# Fitting a minibinder to the helices of a phage terminase subunit

The surface this binder covered is mostly helical, with aromatic and methionine side chains flanked by charged ones. It belongs to a P27 family phage terminase small subunit from Brochothrix thermosphacta. Every structure and binding outcome here was computed, and none was measured in an assay.

Target sequence: MANNKKLLSATSKNYTKEEIESKQEIENKLHAFEKLDSNIKPPHYLDTMGKNEWNRVVPLLQDLPISNLDYHLIAQYCNWYSVWRKSWQDVKKNKATLIEENSSGIKTKKINPDFTVMEKATTQLMRISNELGMTISSRMRLVDVSEDEEDDPFA

Starting minibinder, 69 residues: SREEIVMMMILMLLFDDGLDPAKVTYKVDDDGELSITNDESGKDVSFEVSEKEVEYLQANGFDVERVSN

Predicted starting complex, target first:
């Protein structure tokens, strides 16, 4: 009884389903905590502008505790950046406020829908920056206006 | 807050165009239309802001000039 450890070891290389699943789960958790590779390619679903932002931003994020868990969050950031920039190009061309005249000759102002999209994209970029743990100085690198850490009033 | 969003949007506009904040003029008229002018090119962009948003910008170092229509 139990006198062939070698053969049982050979047979138990067919780990039980539970043992295989547990080992895979542990490996997945360990990989998820690994630091995001700075050379990792952007997701294919990003457009050209989003992919360009990925390639710009991922190296800048290396000062943060960014891991493979943050992969899709960074992609979401890049997608909102693309939306923001496209909306900004339209706003530069068509103004943020439009003037409409009704049949009685009365002029009213309305917001350009592209400006509304810009505002929503800005909100999402701020949210995701906070979720990634970006410092005030890291966010200032996105705007390249000032490097003074003390003058950012974000709560 | 919307004030913070408006300020962040302005900063992103300046960054996208590569503008030095010292070379930009900010004016708001009686209707609440904020105009942001590139002093070098003369090009501008404008959008409506509330009085609360103007005050927030001024408190954060934006030299927003009030002008009459």

In the starting model, the binder's first helix lay against target residues including W84, W88, M118 and T122, while its third strand reached W88 and F115. Each mutant was made from the current lead, the best design up to that point, and compared with it.

## The third strand and the first helix

The binder carrying F47Y was predicted to underperform the starting design. F47, on its third strand, had rested against target F115, and the mutant could not be placed reliably. Tyrosine adds only a hydroxyl, so this spot may disfavor polar groups.

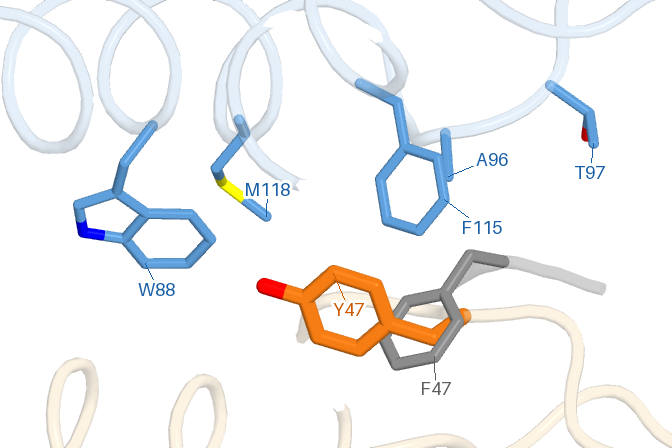
F47Y, with the old side chain in gray, the new one in orange and target residues including W88, F115 and M118 in blue. Throughout, dashed lines are the polar contacts of just the one model drawn; some don't hold up in repeat predictions, and the text doesn't count them.

With L11P applied, predicted binding was reduced. Binder L11 had packed against target V143 and V145. No trustworthy pose emerged, but proline lacks a backbone amide hydrogen and probably disturbed the first helix.

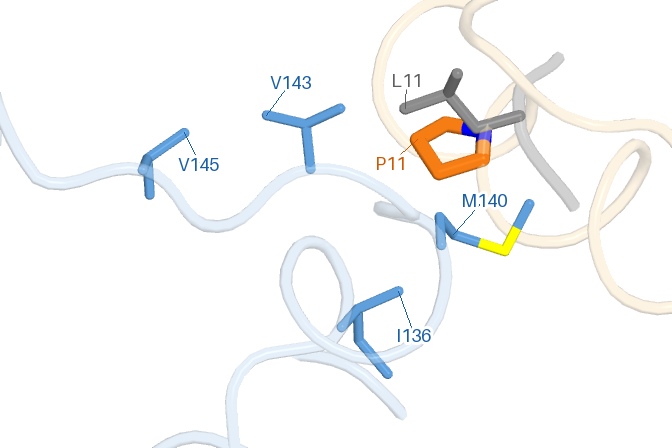
L11P beside target I136, M140, V143 and V145.

L13Y seemed to hurt modelled binding. Binder L13 had reached from the first helix to target W88 and M118. Where the tyrosine would sit was unclear, though its rigid, polar-tipped ring may have been too much for that space.

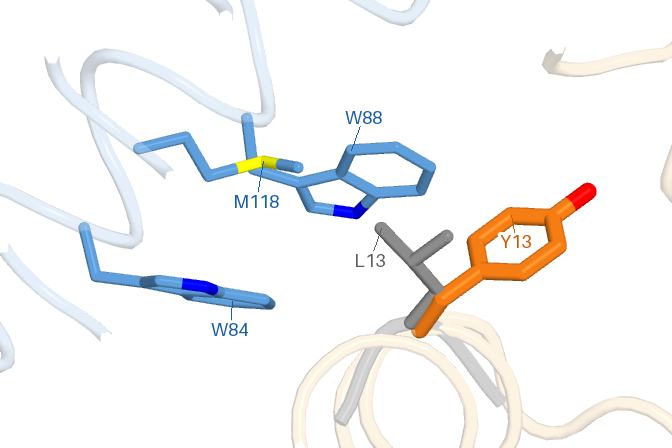
L13Y with target W84, W88 and M118.

For M9I, expected binding was on par with the current lead's, and M9 was kept. This first-helix methionine had touched target F115, M118, E119 and T122. The isoleucine's contacts were uncertain, but the tie suggests that a hydrophobic residue of similar size can stand in.

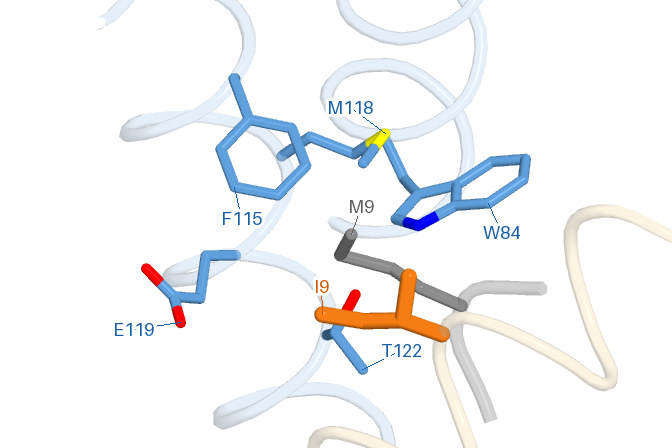
M9I among target F115, M118, E119 and T122.

Once D16L was introduced, the binder was predicted to hold the target more loosely. D16, on its first helix, had formed salt bridges with target R85 and K92, hydrogen-bonded to W88 and packed against W84 and W88. The mutant had no dependable pose, but leucine can make none of those polar interactions, a likely reason for the drop.

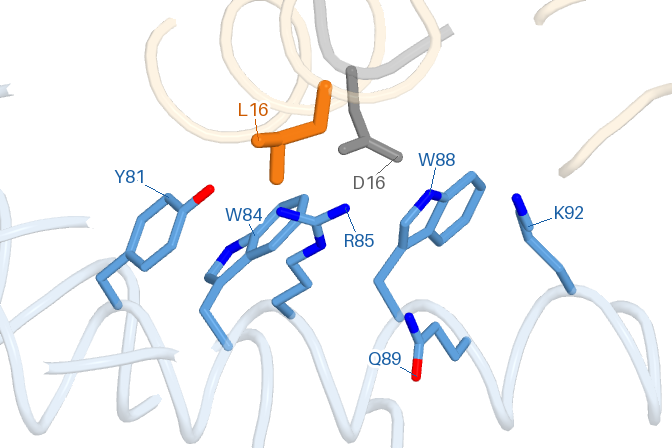
D16L near target W84, R85, W88 and K92.

For F47N, computed binding strength shrank, leaving the starting design in the lead. The new contacts were unresolved, but a small amide seems a poor replacement for the ring against target F115. Together with F47Y, this pointed to a preference for a nonpolar side chain.

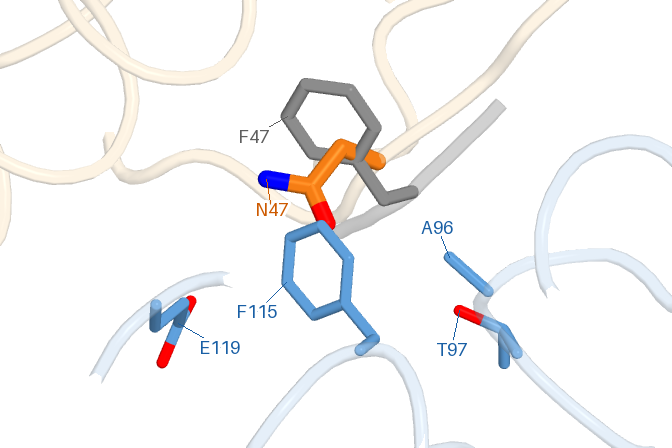
F47N laid onto the earlier design's pose, near target A96, T97, F115 and E119.

## Along the first helix and into a loop

The F15G mutant outperformed the current lead in predicted binding and replaced it. Binder F15 had leaned on target V143 and D144, whereas glycine only grazed V143. Less contact does not by itself explain a gain, though the bulky ring may have been an awkward fit there.

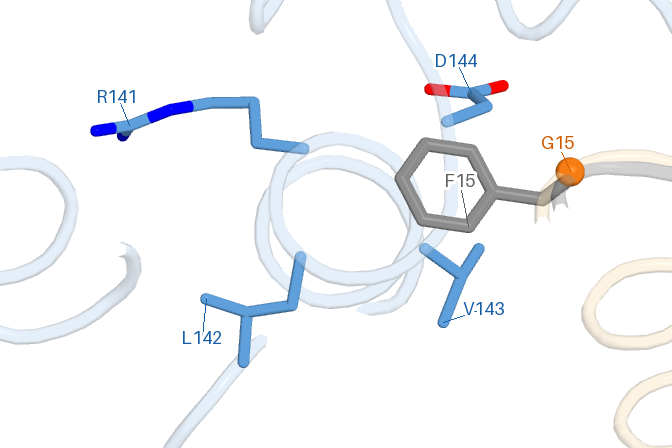
F15G beside target R141, L142, V143 and D144.

With M12V added to that new lead, modelled binding fell sharply. Binder M12 had nestled against target W84, L125 and V143, and no convincing arrangement was found for the mutant. Valine is shorter and less comfortable in a helix, and probably could not fill the same space.

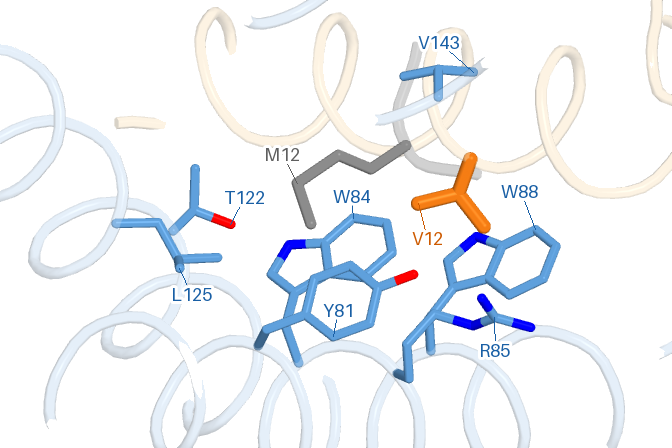
M12V among target Y81, W84, L125 and V143.

I5V appeared to help predicted binding and was carried forward. Near the start of the binder's first helix, valine met target T122, T123 and M126 just as isoleucine had, while binder L13 lost its contact with target M118. The smaller residue may have fitted more easily, but the contacts leave the gain unexplained.

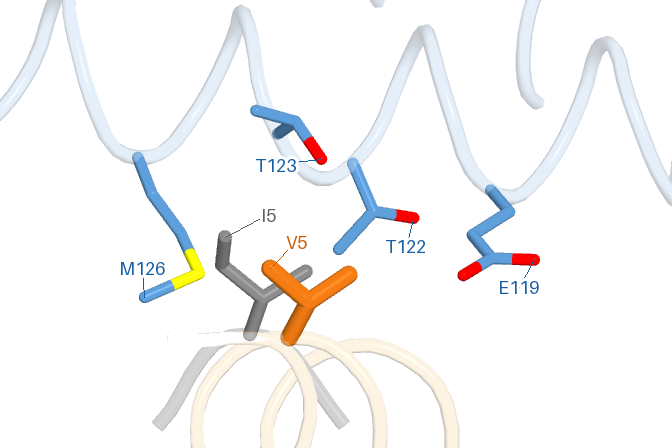
I5V with target T122, T123 and M126.

For P21V, expected binding was far weaker than the current lead's. Binder P21 sat in a loop with no lasting hold on the target, and the mutant's position was uncertain. Contacts offer no explanation, but proline restricts the backbone and may have kept the loop in shape.

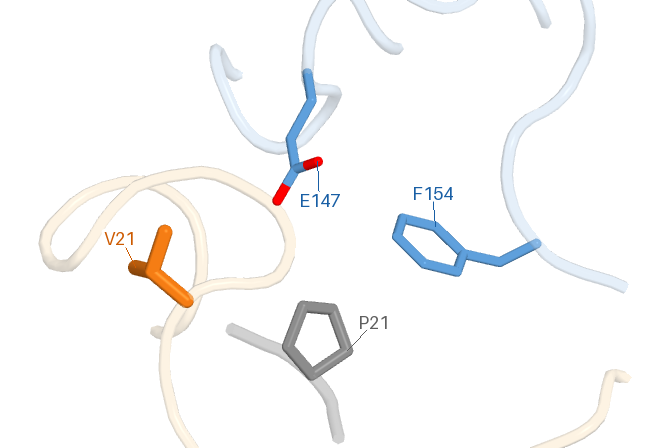
P21V overlaid on the earlier design's pose, with target E147 and F154.

## The binder's helices and third strand

Once L11P, F47M and N60G were combined, the binder was predicted to bind much more loosely. In the current lead, L11 touched target M140 and V145, F47 touched target F115, and N60, on the second helix, had no regular partner. The mutant could not be positioned with confidence. Proline had already hurt alone, making it a suspect, but the other mutations may have contributed.

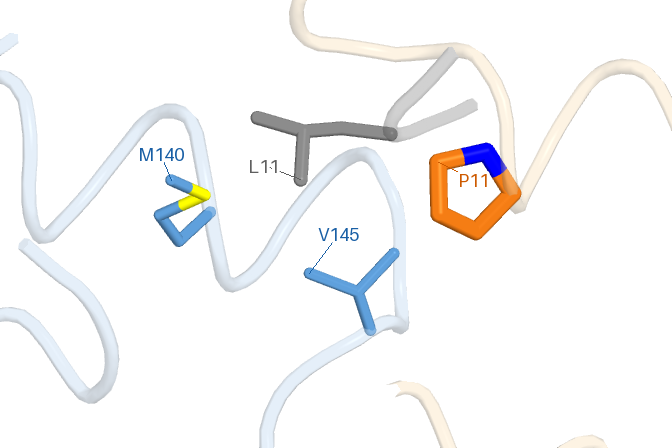
L11P laid onto the earlier design's pose, beside target M140 and V145.

For the mutant with V5S, M9Y and F47W, computed binding strength dropped steeply. Binder V5 had covered target T122, T123 and M126, while binder M9 and F47 converged on target F115. No reliable model showed the replacements. Serine offers less nonpolar surface and the larger rings may have crowded each other, but the effects cannot be separated.

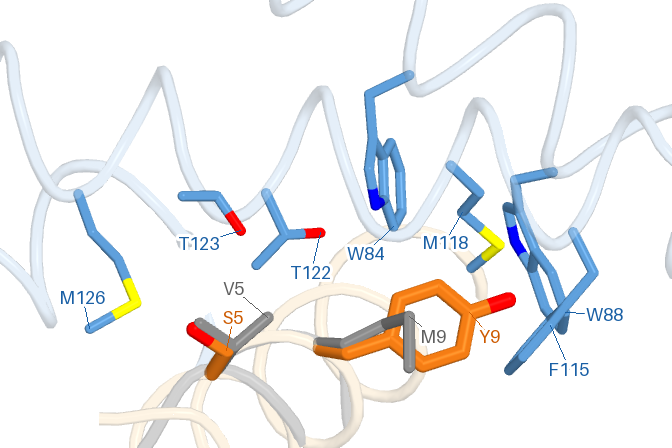
V5S and M9Y overlaid on the earlier design's pose, with target F115, M118, T122 and M126.

The binder carrying K43F beat the current lead in predicted binding and took its place. K43, on the third strand, had made no consistent target contact, whereas phenylalanine packed against target W88. Binder L13 lost a contact with target W84, but the new aromatic pairing apparently outweighed that.

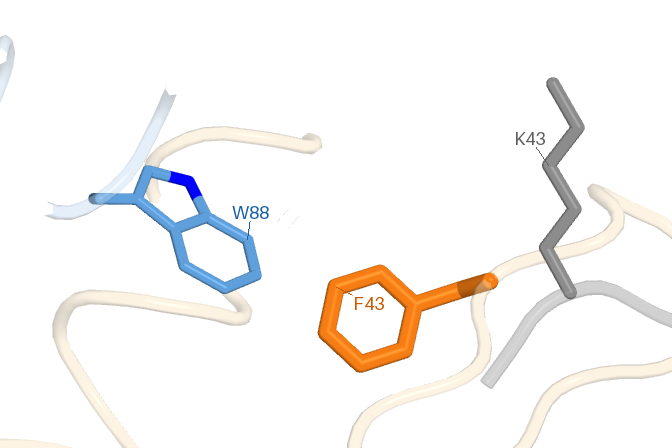
K43F next to target W88.

## The first helix's polar and nonpolar contacts

With L13M, G15E and D20S applied together, predicted binding was enhanced, and all three were kept. Binder M13 retained leucine's contacts with target W88 and M118. Where glycine had only brushed target V143 and V145, E15 lay against target R141 and formed a salt bridge with it. Binder loop position 20 had no steady partner before or after.

The binder also shifted on the target, and its M12 lost touch with target V143. The new charge pair is a plausible source of the gain, but no mutant tested it alone.

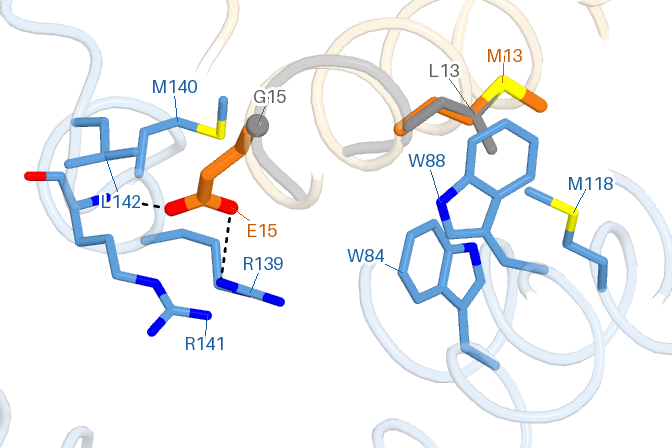
L13M and G15E with target W88, M118 and R141.

M13Y, D16Q and S46V together seemed to hurt modelled binding badly. Binder M13 had packed against target W88 and M118, D16 had bonded with target R85 and W88, and S46, on the third strand, had skimmed target A96. The new contacts could not be established. Tyrosine at 13 and loss of the charge at 16 both echoed earlier setbacks, though neither can be singled out here.

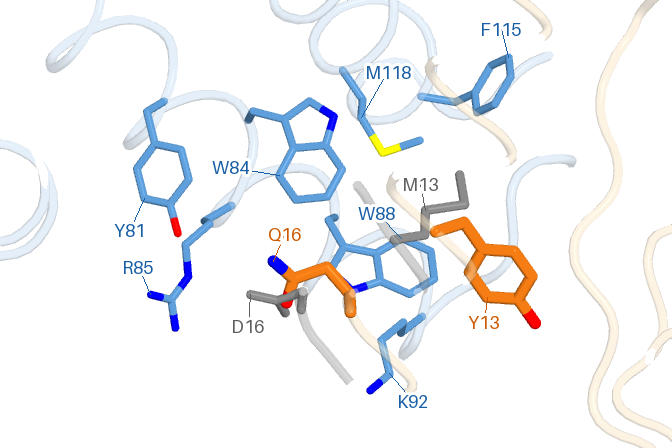
D16Q and M13Y near target W84, R85, W88 and M118.

For M8W, expected binding was level with the current lead's, so the mutation was not kept. Binder M8 had touched target T122, M126 and I136. Tryptophan gave up T122 but added S129 and R139, and binder E4 picked up target M126. The wider footprint brought no evident benefit.

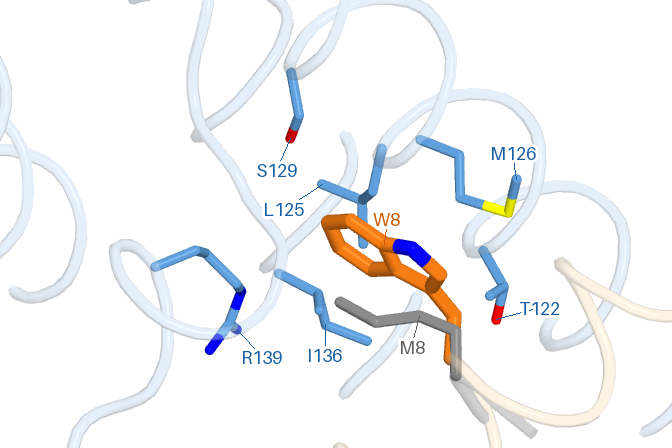
M8W among target M126, S129, I136 and R139.

Once M8Q was introduced, the binder was predicted to bind about as before, and the lead again kept M8. Of methionine's target partners, glutamine retained only M126. With both a large ring and a polar amide tolerated, this position probably contributed little that was specific.

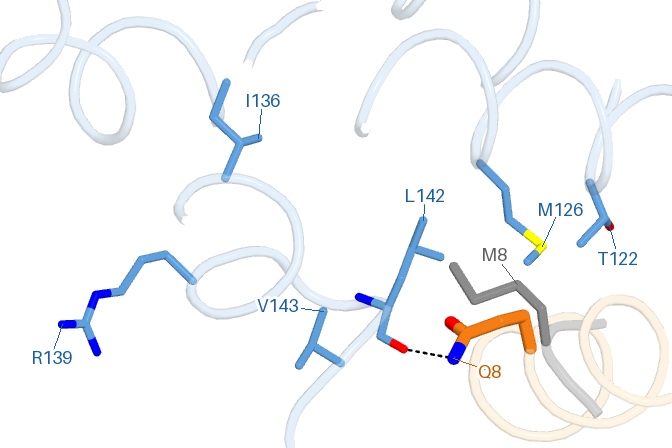
M8Q with target T122, M126 and I136.

## The interface as a whole

The best design was the one that emerged from the L13M, G15E and D20S mutant. It differed from the start by I5V, L13M, F15E, D20S and K43F, ranked far above it in predicted binding, and had a confidently modelled interface.

Final sequence: SREEVVMMMILMMLEDDGLSPAKVTYKVDDDGELSITNDESGFDVSFEVSEKEVEYLQANGFDVERVSN

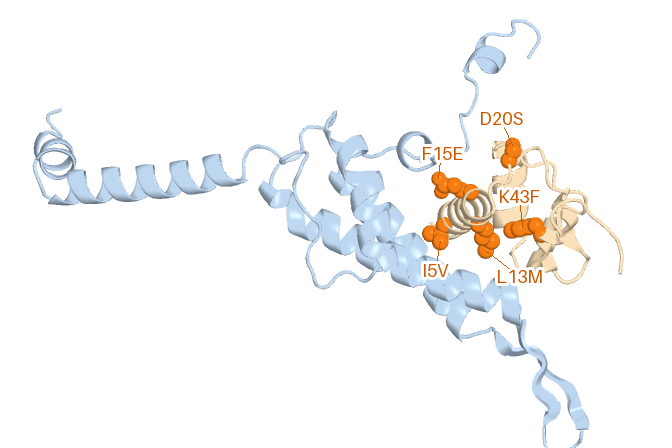
The final complex, with the target in pale blue, the binder in pale orange and the side chains that differ from the start as orange spheres.

Against this target, the predictions favor a binder helix with a well-fitted nonpolar face. That means a small valine at 5 against target T122, T123 and M126, methionine or isoleucine at 9, a long methionine at 12 reaching target Y81, W84 and L125, and methionine or leucine at 13 beside target W88 and M118. Position 8 is forgiving. On the binder's third strand, F43 and V45 cover target W88, and F47 meets target F115.

Around that core, the models favor complementary charges. The best supported is binder D16, which engages target R85 and W88. Binder E15, R2, D17 and E33 pair with target R141, E119, K92 and K109 respectively, although none of these pairs was tested in isolation.

The predictions argue against proline within the first helix, a short branched residue at 12, tyrosine at 13, phenylalanine at 15, polar groups at 47, and giving up either the aspartate at 16 or the loop proline at 21.